User: My target is a VOC family protein, and my binder is a nanobody.

Target sequence: MHAINWFEIPVLDLDRAIRFYETLFATPLQRTDCGGGMAIFPYQEGGVGGGLVQSDSISPAASGVLPYLNAKDGLDTLLGRLQTLGASITLPKTEISPEIGHIAIFIDSEGNRIGLHQEP

Starting nanobody: ELQLVESGGGLVQAGGSLTVSCAASGFTFKKYVDGWSRQAPGKERELVAYIYFFGHTGYEDTVKGRFTISRDNAKNTLYLQMNSLKPEDTAMYYCARSDLSGGGKTYWGQGTQVTVSG

This is the structural model for those sequences.
Amino acid sequence: MHAINWFEIPVLDLDRAIRFYETLFATPLQRTDCGGGMAIFPYQEGGVGGGLVQSDSISPAASGVLPYLNAKDGLDTLLGRLQTLGASITLPKTEISPEIGHIAIFIDSEGNRIGLHQEP
Amino acid sequence: ELQLVESGGGLVQAGGSLTVSCAASGFTFKKYVDGWSRQAPGKERELVAYIYFFGHTGYEDTVKGRFTISRDNAKNTLYLQMNSLKPEDTAMYYCARSDLSGGGKTYWGQGTQVTVSG
């Protein structure tokens, strides 16, 4: 049982956001045939998935809810890619504890504040 | 066994209204997006409106303010309320459901014809 079942990151320009996140995570996102304003992050069956959503009902923000995305490739690698993308890193690589691991916070191509978490 | 069945199409005068329905049965995946698409003769199928399993909706620009997509989860039925209909809205209307947790497979209904005269 997870504390979250699905997440959505609002975007103003879906194509731009897809390029940003595909570069950041070095993996393709899946567009939907029926849901023309969404791209899905890869996830395993039974896990927690989410997507980038272009919708009139939600807007990007640099404050509010802060999701921490999984730093699968390693936080140093992702931060390097963020620097190449020209993204603002608002919290640099920060160890919370040996048991919790490291986090960072950045602003994405759409203006959202997004966290990253690397487990130990 | 997976089925989407549209109904409610017909002939309507320009400026009129029509609701089309889509009954879904046999689906077991829980993370999905439903949509209405339309195809006019000689044109490609185009997405008209969609509604995600958590209720986010979206619309093609030419139907915004005139069409409303909704879903009755208890009845597993998708609706498209079409108001201020124009001859340009004439098309075969298809409902569809895309699985967001698998390989992204999309299941389509057989369609219902909407014809706007005038």
């Amino acid at each position: 049982m997870h504390a979250i079942n699905w997440f959505e990151i609002p975007v103003l320009d879906l194509d731009r956001a897809i390029r940003f996140y595909e570069t950041l995570f070095a993996t393709p996102l899946q567009r939907t045939d029926c849901g023309g304003g969404m791209a899905i992050f890869p996830y395993q069956e039974g896990g927690v998935g989410g997507g980038l959503v272009q919708s009139d009902s939600i807007s990007p923000a640099a404050s509010g809810v802060l999701p921490y995305l999984n730093a699968k490739d390693g936080l140093d690698t992702l931060l390097g890619r963020l620097q190449t993308l020209g993204a603002s890193i608002t919290l640099p690589k920060t160890e919370i504890s040996p048991e919790i691991g490291h986090i960072a916070i950045f602003i994405d191509s759409e203006g959202n504040r997004i966290g990253l978490h690397q487990e130990p | 066994e997976l089925q989407l069945v549209e109904s409610g199409g017909g002939l309507v005068q320009a400026g009129g209204s029509l609701t089309v329905s889509c009954a879904a049965s046999g689906f077991t995946f829980k993370k999905y997006v439903d949509g209405w698409s339309r195809q006019a003769p000689g044109k490609e199928r185009e997405l008209v409106a969609y509604i995600y399993f958590f209720g986010h909706t979206g619309y093609e620009d030419t139907v915004k303010g005139r069409f409303t997509i909704s879903r009755d989860n208890a009845k597993n039925t998708l609706y498209l309320q079409m108001n201020s209909l124009k001859p340009e809205d004439t098309a075969m209307y298809y409902c569809a459901r895309s699985d967001l947790s698998g390989g992204g497979k999309t299941y389509w209904g057989q369609g219902t014809q909407v014809t706007v005269s005038g």

Where does the nanobody sit?

Model: It is modelled on a site made mostly of loops, including the target's stretch from Asp33 to Gly36 and its Trp6, Met38, Ile40 and Tyr43. Numbering runs sequentially along each chain, without an antibody scheme. Every structure and outcome here is computed, and none has been confirmed by experiment. Each mutant is compared with the baseline, the best design so far.

User: The binder's Ser98, in CDR3, only grazes target Asp33 and Cys34. Does the S98E mutant bind more tightly than the starting design?

Model: Yes, it is predicted to bind more tightly, and it becomes the baseline. Glu98 hydrogen-bonds to target Gln30 and the backbone of Asp33 and Cys34, and rests against Thr32 and Asp33. Binder Tyr50 and Asp99 also gain hydrogen bonds. The longer reach probably outweighs the cost of approaching the negative charge of target Asp33.

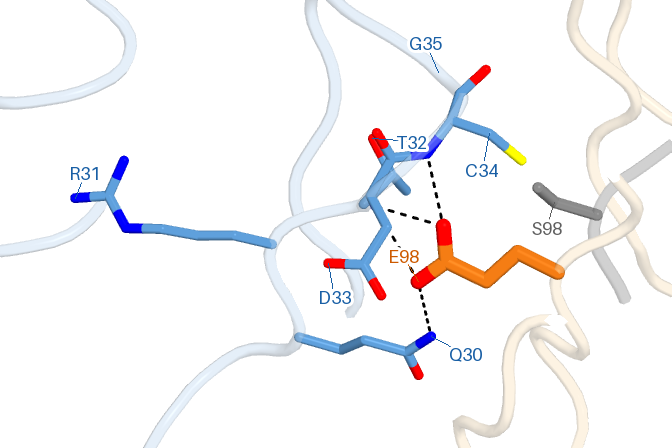
S98E is shown with the old side chain in gray, the new one in orange, and target residues Gln30 to Gly35 in blue. Throughout, dashed lines are the polar contacts of just the one model drawn; the discussion ignores those that don't recur across predictions.

User: Binder Leu100, in CDR3, lies against target Ile40, and its backbone hydrogen-bonds to Tyr43. What happens with L100Q?

Model: Predicted binding deteriorates, so leucine stays. Gln100 only brushes target Gln30, Thr32, Ile40 and Tyr43, and binder Asp99 loses its backbone bond to Gln30. A polar amide seems a poor partner for the hydrophobic isoleucine.

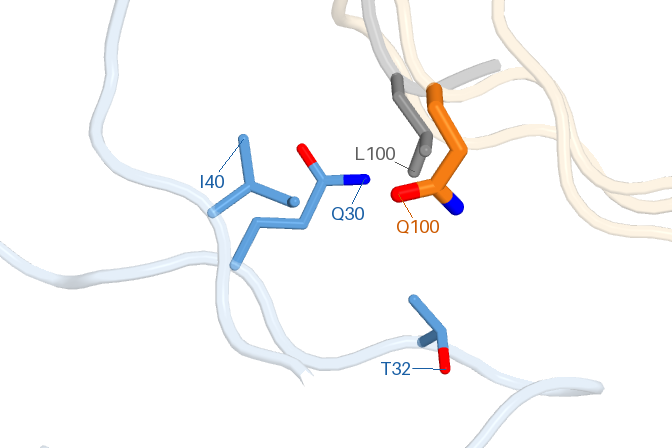
L100Q is shown with target Gln30, Thr32 and Ile40.

User: Next along CDR3, Ser101 has only a glancing contact with target Tyr43 in the baseline. Is S101A neutral?

Model: No, it is predicted to be beneficial, and it joins the baseline. Ala101 nestles against target Tyr43 and Glu45. The backbone bond to Tyr43 passes from binder Leu100 to Gly102, and binder Tyr52 gains a bond to target Gly36, although binder Asp99 nears the like-charged Glu45. A small nonpolar group may let the loop settle more closely.

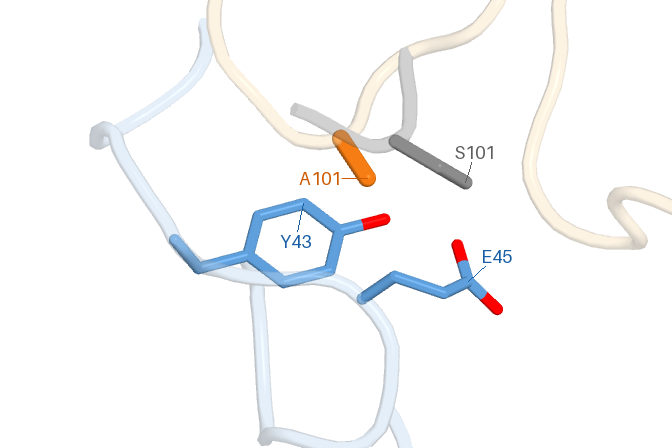
S101A is shown with target Tyr43 and Glu45.

User: Gly102 in CDR3 now bonds backbone to backbone with target Tyr43. Is the G102N mutant a tighter or a looser binder?

Model: Neither; its computed affinity roughly matches the baseline, which keeps glycine. Asn102 retains that bond and adds one to the backbone of target Glu45, perhaps gaining no more than it gives up in bonds to water.

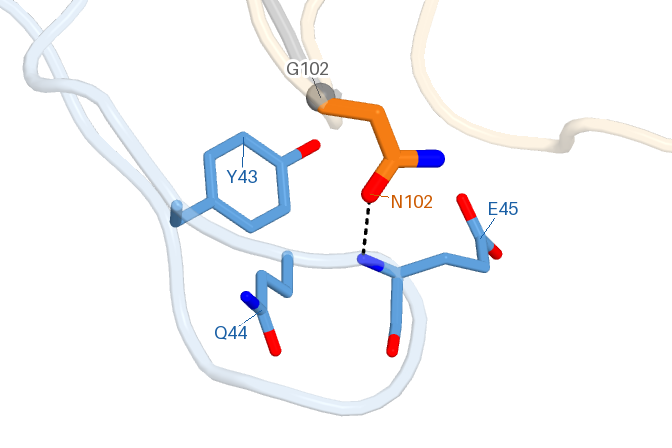
G102N is shown with target Tyr43, Gln44 and Glu45.

User: Binder Asp34, in CDR1, hardly reaches target Cys34. How would you describe the impact of D34P?

Model: Strongly negative in the prediction, so the edit is dropped. Pro34 makes no stable target contact. Binder Lys31 loses its bond to the backbone of target Asn5, and binder Val33 comes away from target Thr32 and Gly35. Proline restricts the backbone and lacks an amide hydrogen, so it may distort the segment supporting these neighbours.

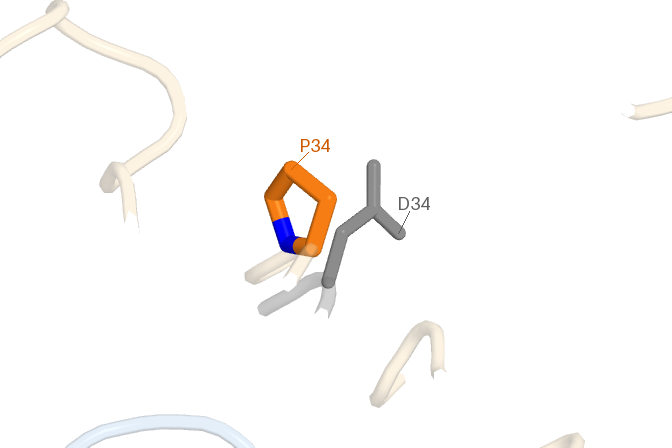
D34P is shown, with no target residue near enough to draw.

User: Tyr52, in CDR2, touches target Thr32 and Met38 and hydrogen-bonds to Thr32 and the Gly36 backbone. Does Y52F improve complementarity?

Model: No, modelled binding worsens, and tyrosine stays. Phe52 keeps only the Met38 contact, and binder Ala101 loses touch with target Glu45. The edit removes just the hydroxyl, which suggests that its hydrogen bonds matter.

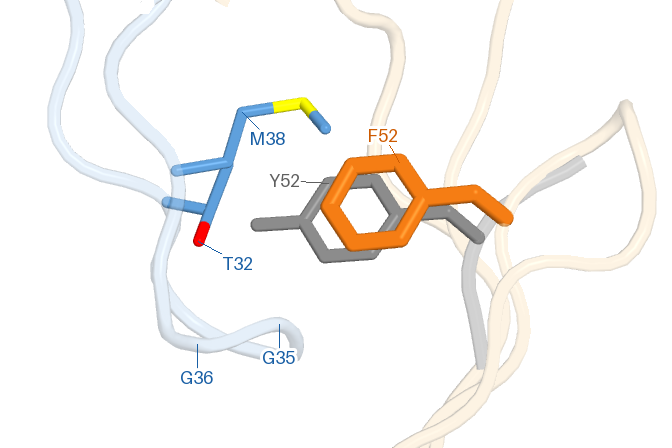
Y52F is shown with target Thr32, Gly35, Gly36 and Met38.

User: Phe54, also in CDR2, leans on target Trp6. Does the F54N mutant bind more tightly than the baseline?

Model: Yes, it is expected to, and the edit is carried forward with S98E and S101A. Asn54 trades the Trp6 contact for a hydrogen bond to target Glu8, while binder Lys31 loses its bond to target Asn5. An amide probably suits the nearby carboxylate better than a nonpolar ring does, and binder Phe53 still covers Trp6.

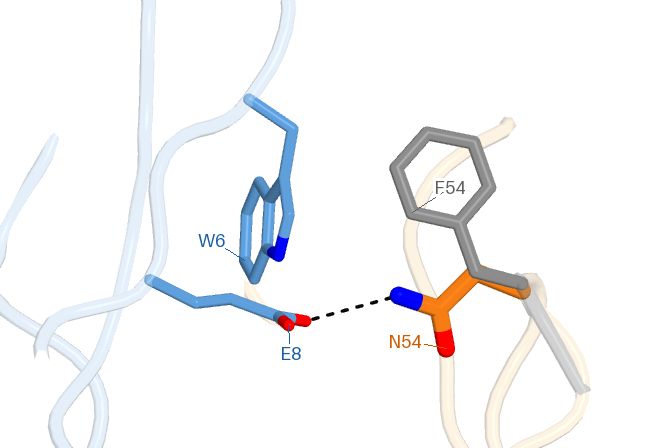
F54N is shown with target Trp6 and Glu8.

User: Ala101, in CDR3, sits against target Tyr43 and Glu45. What happens when the binder carries A101W?

Model: Binding is predicted to deteriorate, so alanine remains. Trp101 contacts target Tyr43 and Gln44, but binder Gly102 loses its backbone bond to Tyr43, and binder Leu100 leaves target Trp6. The bulky ring probably displaces the loop, a cost not repaid by separating binder Asp99 from target Glu45.

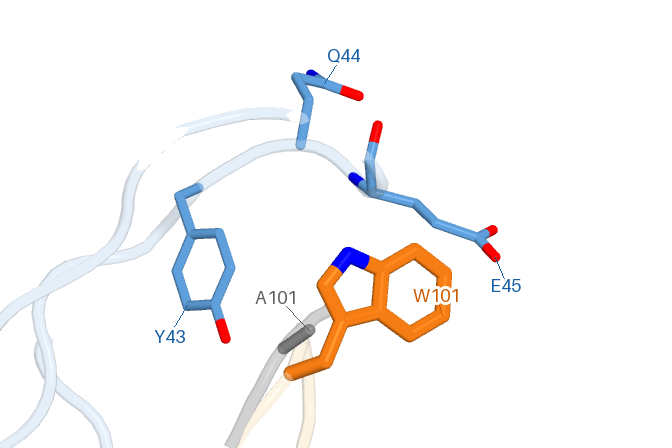
A101W is shown with target Tyr43, Gln44 and Glu45.

User: Gly104, in CDR3, just skims target Gln30. Is G104V a neutral change?

Model: No, it is computed to be detrimental and is not kept. Val104 also just skims Gln30, while binder Glu98 and Asp99 both lose their hydrogen bonds to that residue. Glycine may permit a loop shape that branched valine resists.

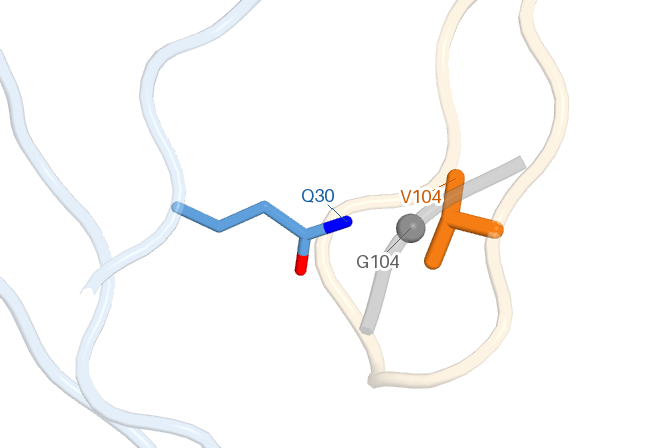
G104V is shown with target Gln30.

User: Back in CDR2, Tyr52 still bonds to target Thr32 and Gly36 and touches Met38. Is the Y52D mutant tighter or looser than the baseline?

Model: Far looser, by prediction, so the baseline stands. Asp52 loses those contacts and lies near the negative charge of target Glu8. Binder Asn54 loses its bond to Glu8, binder Tyr50 its bond to Gly36, and binder Val33 its contact with Thr32. Repulsion and the missing ring together probably explain why this costs more than phenylalanine does.

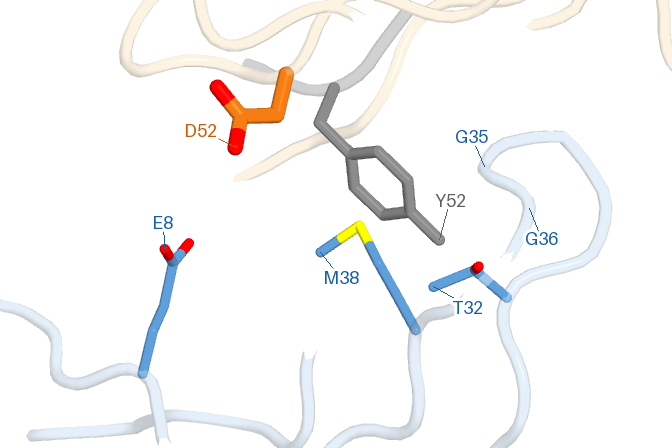
Y52D is shown with target Glu8, Thr32, Gly35, Gly36 and Met38.

User: Phe53, in CDR2, rests on target Trp6. What is the impact of F53W?

Model: Negligible, according to the prediction, and phenylalanine stays. Trp53 rests on the same residue, so either aromatic ring seems sufficient.

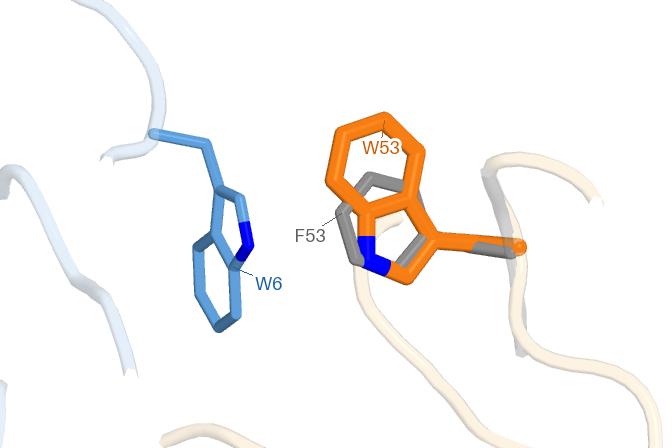
F53W is shown with target Trp6.

User: Tyr50, in CDR2, lies over target Gly35 and Gly36 and bonds to the Gly36 backbone. Does Y50W improve the fit?

Model: No, modelled binding is essentially unchanged, as is the baseline. Trp50 makes the same contacts, probably because it too offers a flat ring and a hydrogen-bond donor to the exposed glycine backbone.

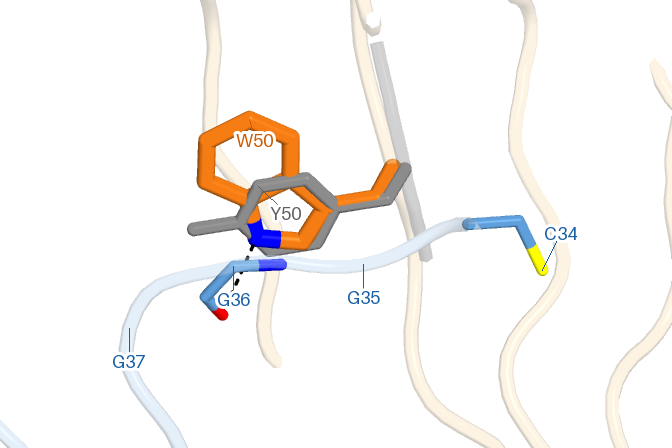
Y50W is shown with target Cys34 to Gly37.

User: Lys105, in CDR3, has no lasting contact with the target. Does the K105P mutant bind more tightly?

Model: No, it is predicted to bind about as tightly, and lysine stays. Pro105 makes no lasting contact either, and the backbone here apparently accommodates its ring.

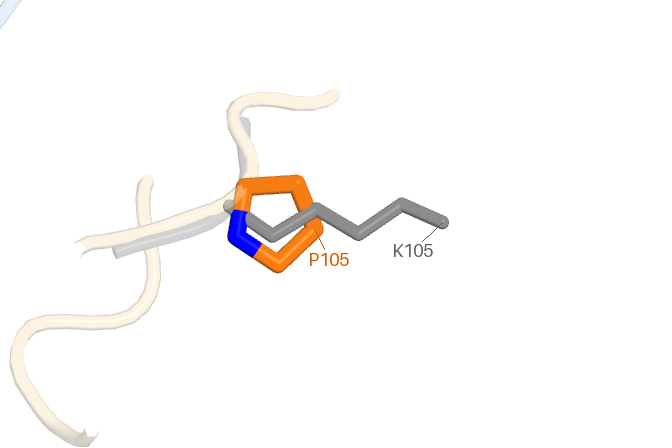
K105P is shown, with no target residue close enough to include.

User: Glu98, in CDR3, bonds to target Gln30 and the backbone of Asp33 and Cys34, lying along Thr32 and Asp33. What happens with E98Y?

Model: Computed binding deteriorates, so glutamate is retained. Tyr98 presses on target Thr32 and Cys34 but makes none of those bonds. Binder Val33 loses contact with both residues, and binder Tyr52 loses its bond to Thr32. Aromatic bulk seems unable to replace the polar network and may crowd its neighbours.

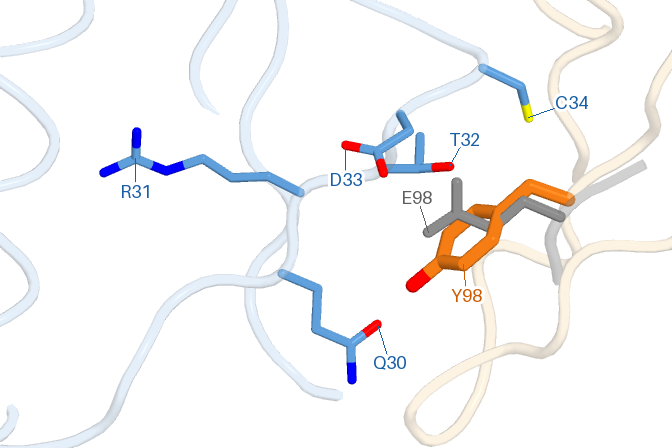
E98Y is shown with target Gln30 to Cys34.

User: Gly102, in CDR3, still pairs its backbone with that of target Tyr43. Is G102A neutral?

Model: Yes, it is predicted to be neutral, and it is not carried forward. Ala102 keeps the bond, and the backbone of binder Ala101 gains one to Tyr43 without evident benefit. As with asparagine, the interaction appears to depend little on the side chain.

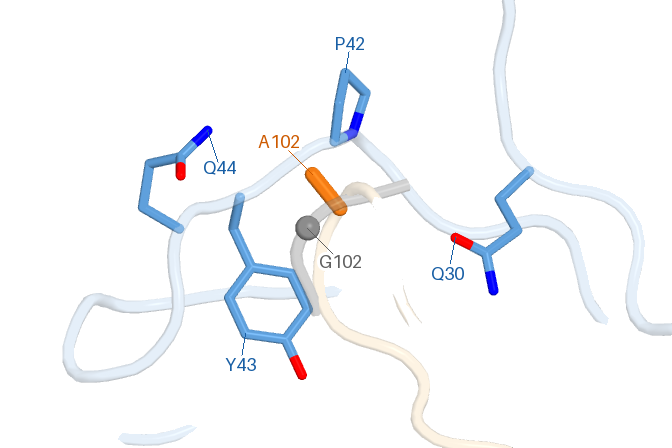
G102A is shown with target Gln30, Pro42, Tyr43 and Gln44.

User: E98D shortens the CDR3 side chain that reaches target Gln30, Thr32, Asp33 and Cys34. Is this mutant tighter or looser?

Model: Looser in the prediction, so the edit is set aside. Asp98 still touches target Thr32 and bonds to the Asp33 backbone, but the bonds to Gln30 and Cys34 are gone. Binder Tyr52 also parts from Thr32, and binder Val33 from Cys34. Since the charge is the same, reach is the likely difference.

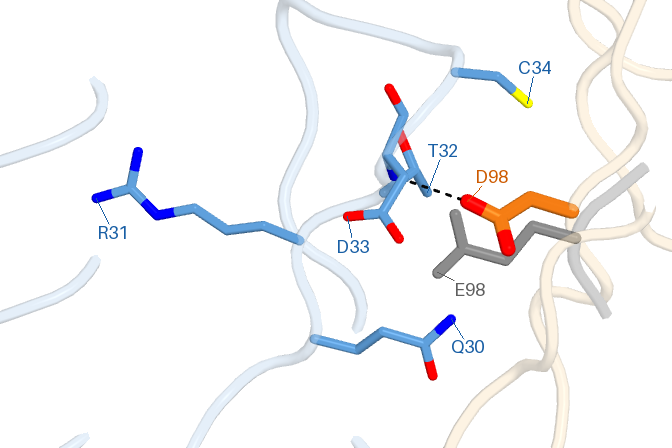
E98D is shown with target Gln30 to Cys34.

User: Which design is best overall?

Model: The one carrying F54N, S98E and S101A. It is predicted to bind far better than the start, with a confidently modelled interface.

Its sequence: ELQLVESGGGLVQAGGSLTVSCAASGFTFKKYVDGWSRQAPGKERELVAYIYFNGHTGYEDTVKGRFTISRDNAKNTLYLQMNSLKPEDTAMYYCAREDLAGGGKTYWGQGTQVTVSG

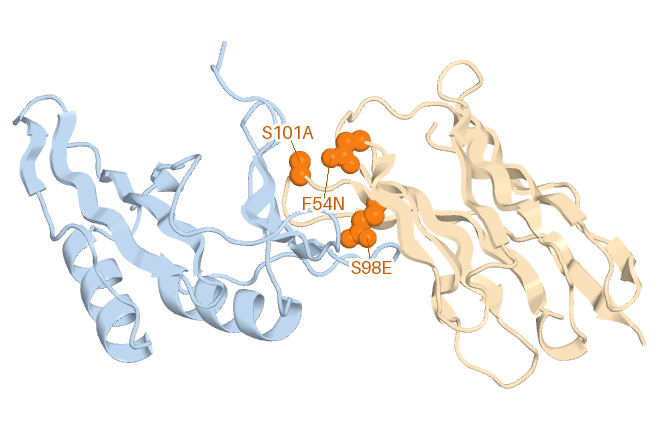
The whole final complex is shown with the target in pale blue, the binder in pale orange, and the side chains from F54N, S98E and S101A as orange spheres.

User: What does this target want from a binder?

Model: The predictions favor hydrogen bonds along the target's Gln30 to Gly36 loop. On the binder, that means glutamate at 98 for its reach, tyrosine at 52 for both ring and hydroxyl, and tyrosine or tryptophan at 50. They also favor an aromatic at 53 for target Trp6, asparagine at 54 for target Glu8, hydrophobic leucine at 100 for target Trp6 and Ile40, and a small alanine at 101 for target Tyr43 and Glu45. Binder position 102 bonds through its backbone and accepts glycine, alanine or asparagine.

They argue against a shorter or aromatic side chain at binder position 98, a polar amide at 100, bulk at 101 and especially aspartate at 52. They also disfavor valine at 104 and, strongly, proline at 34, binder positions that scarcely meet the target but appear to hold the contacting residues in place.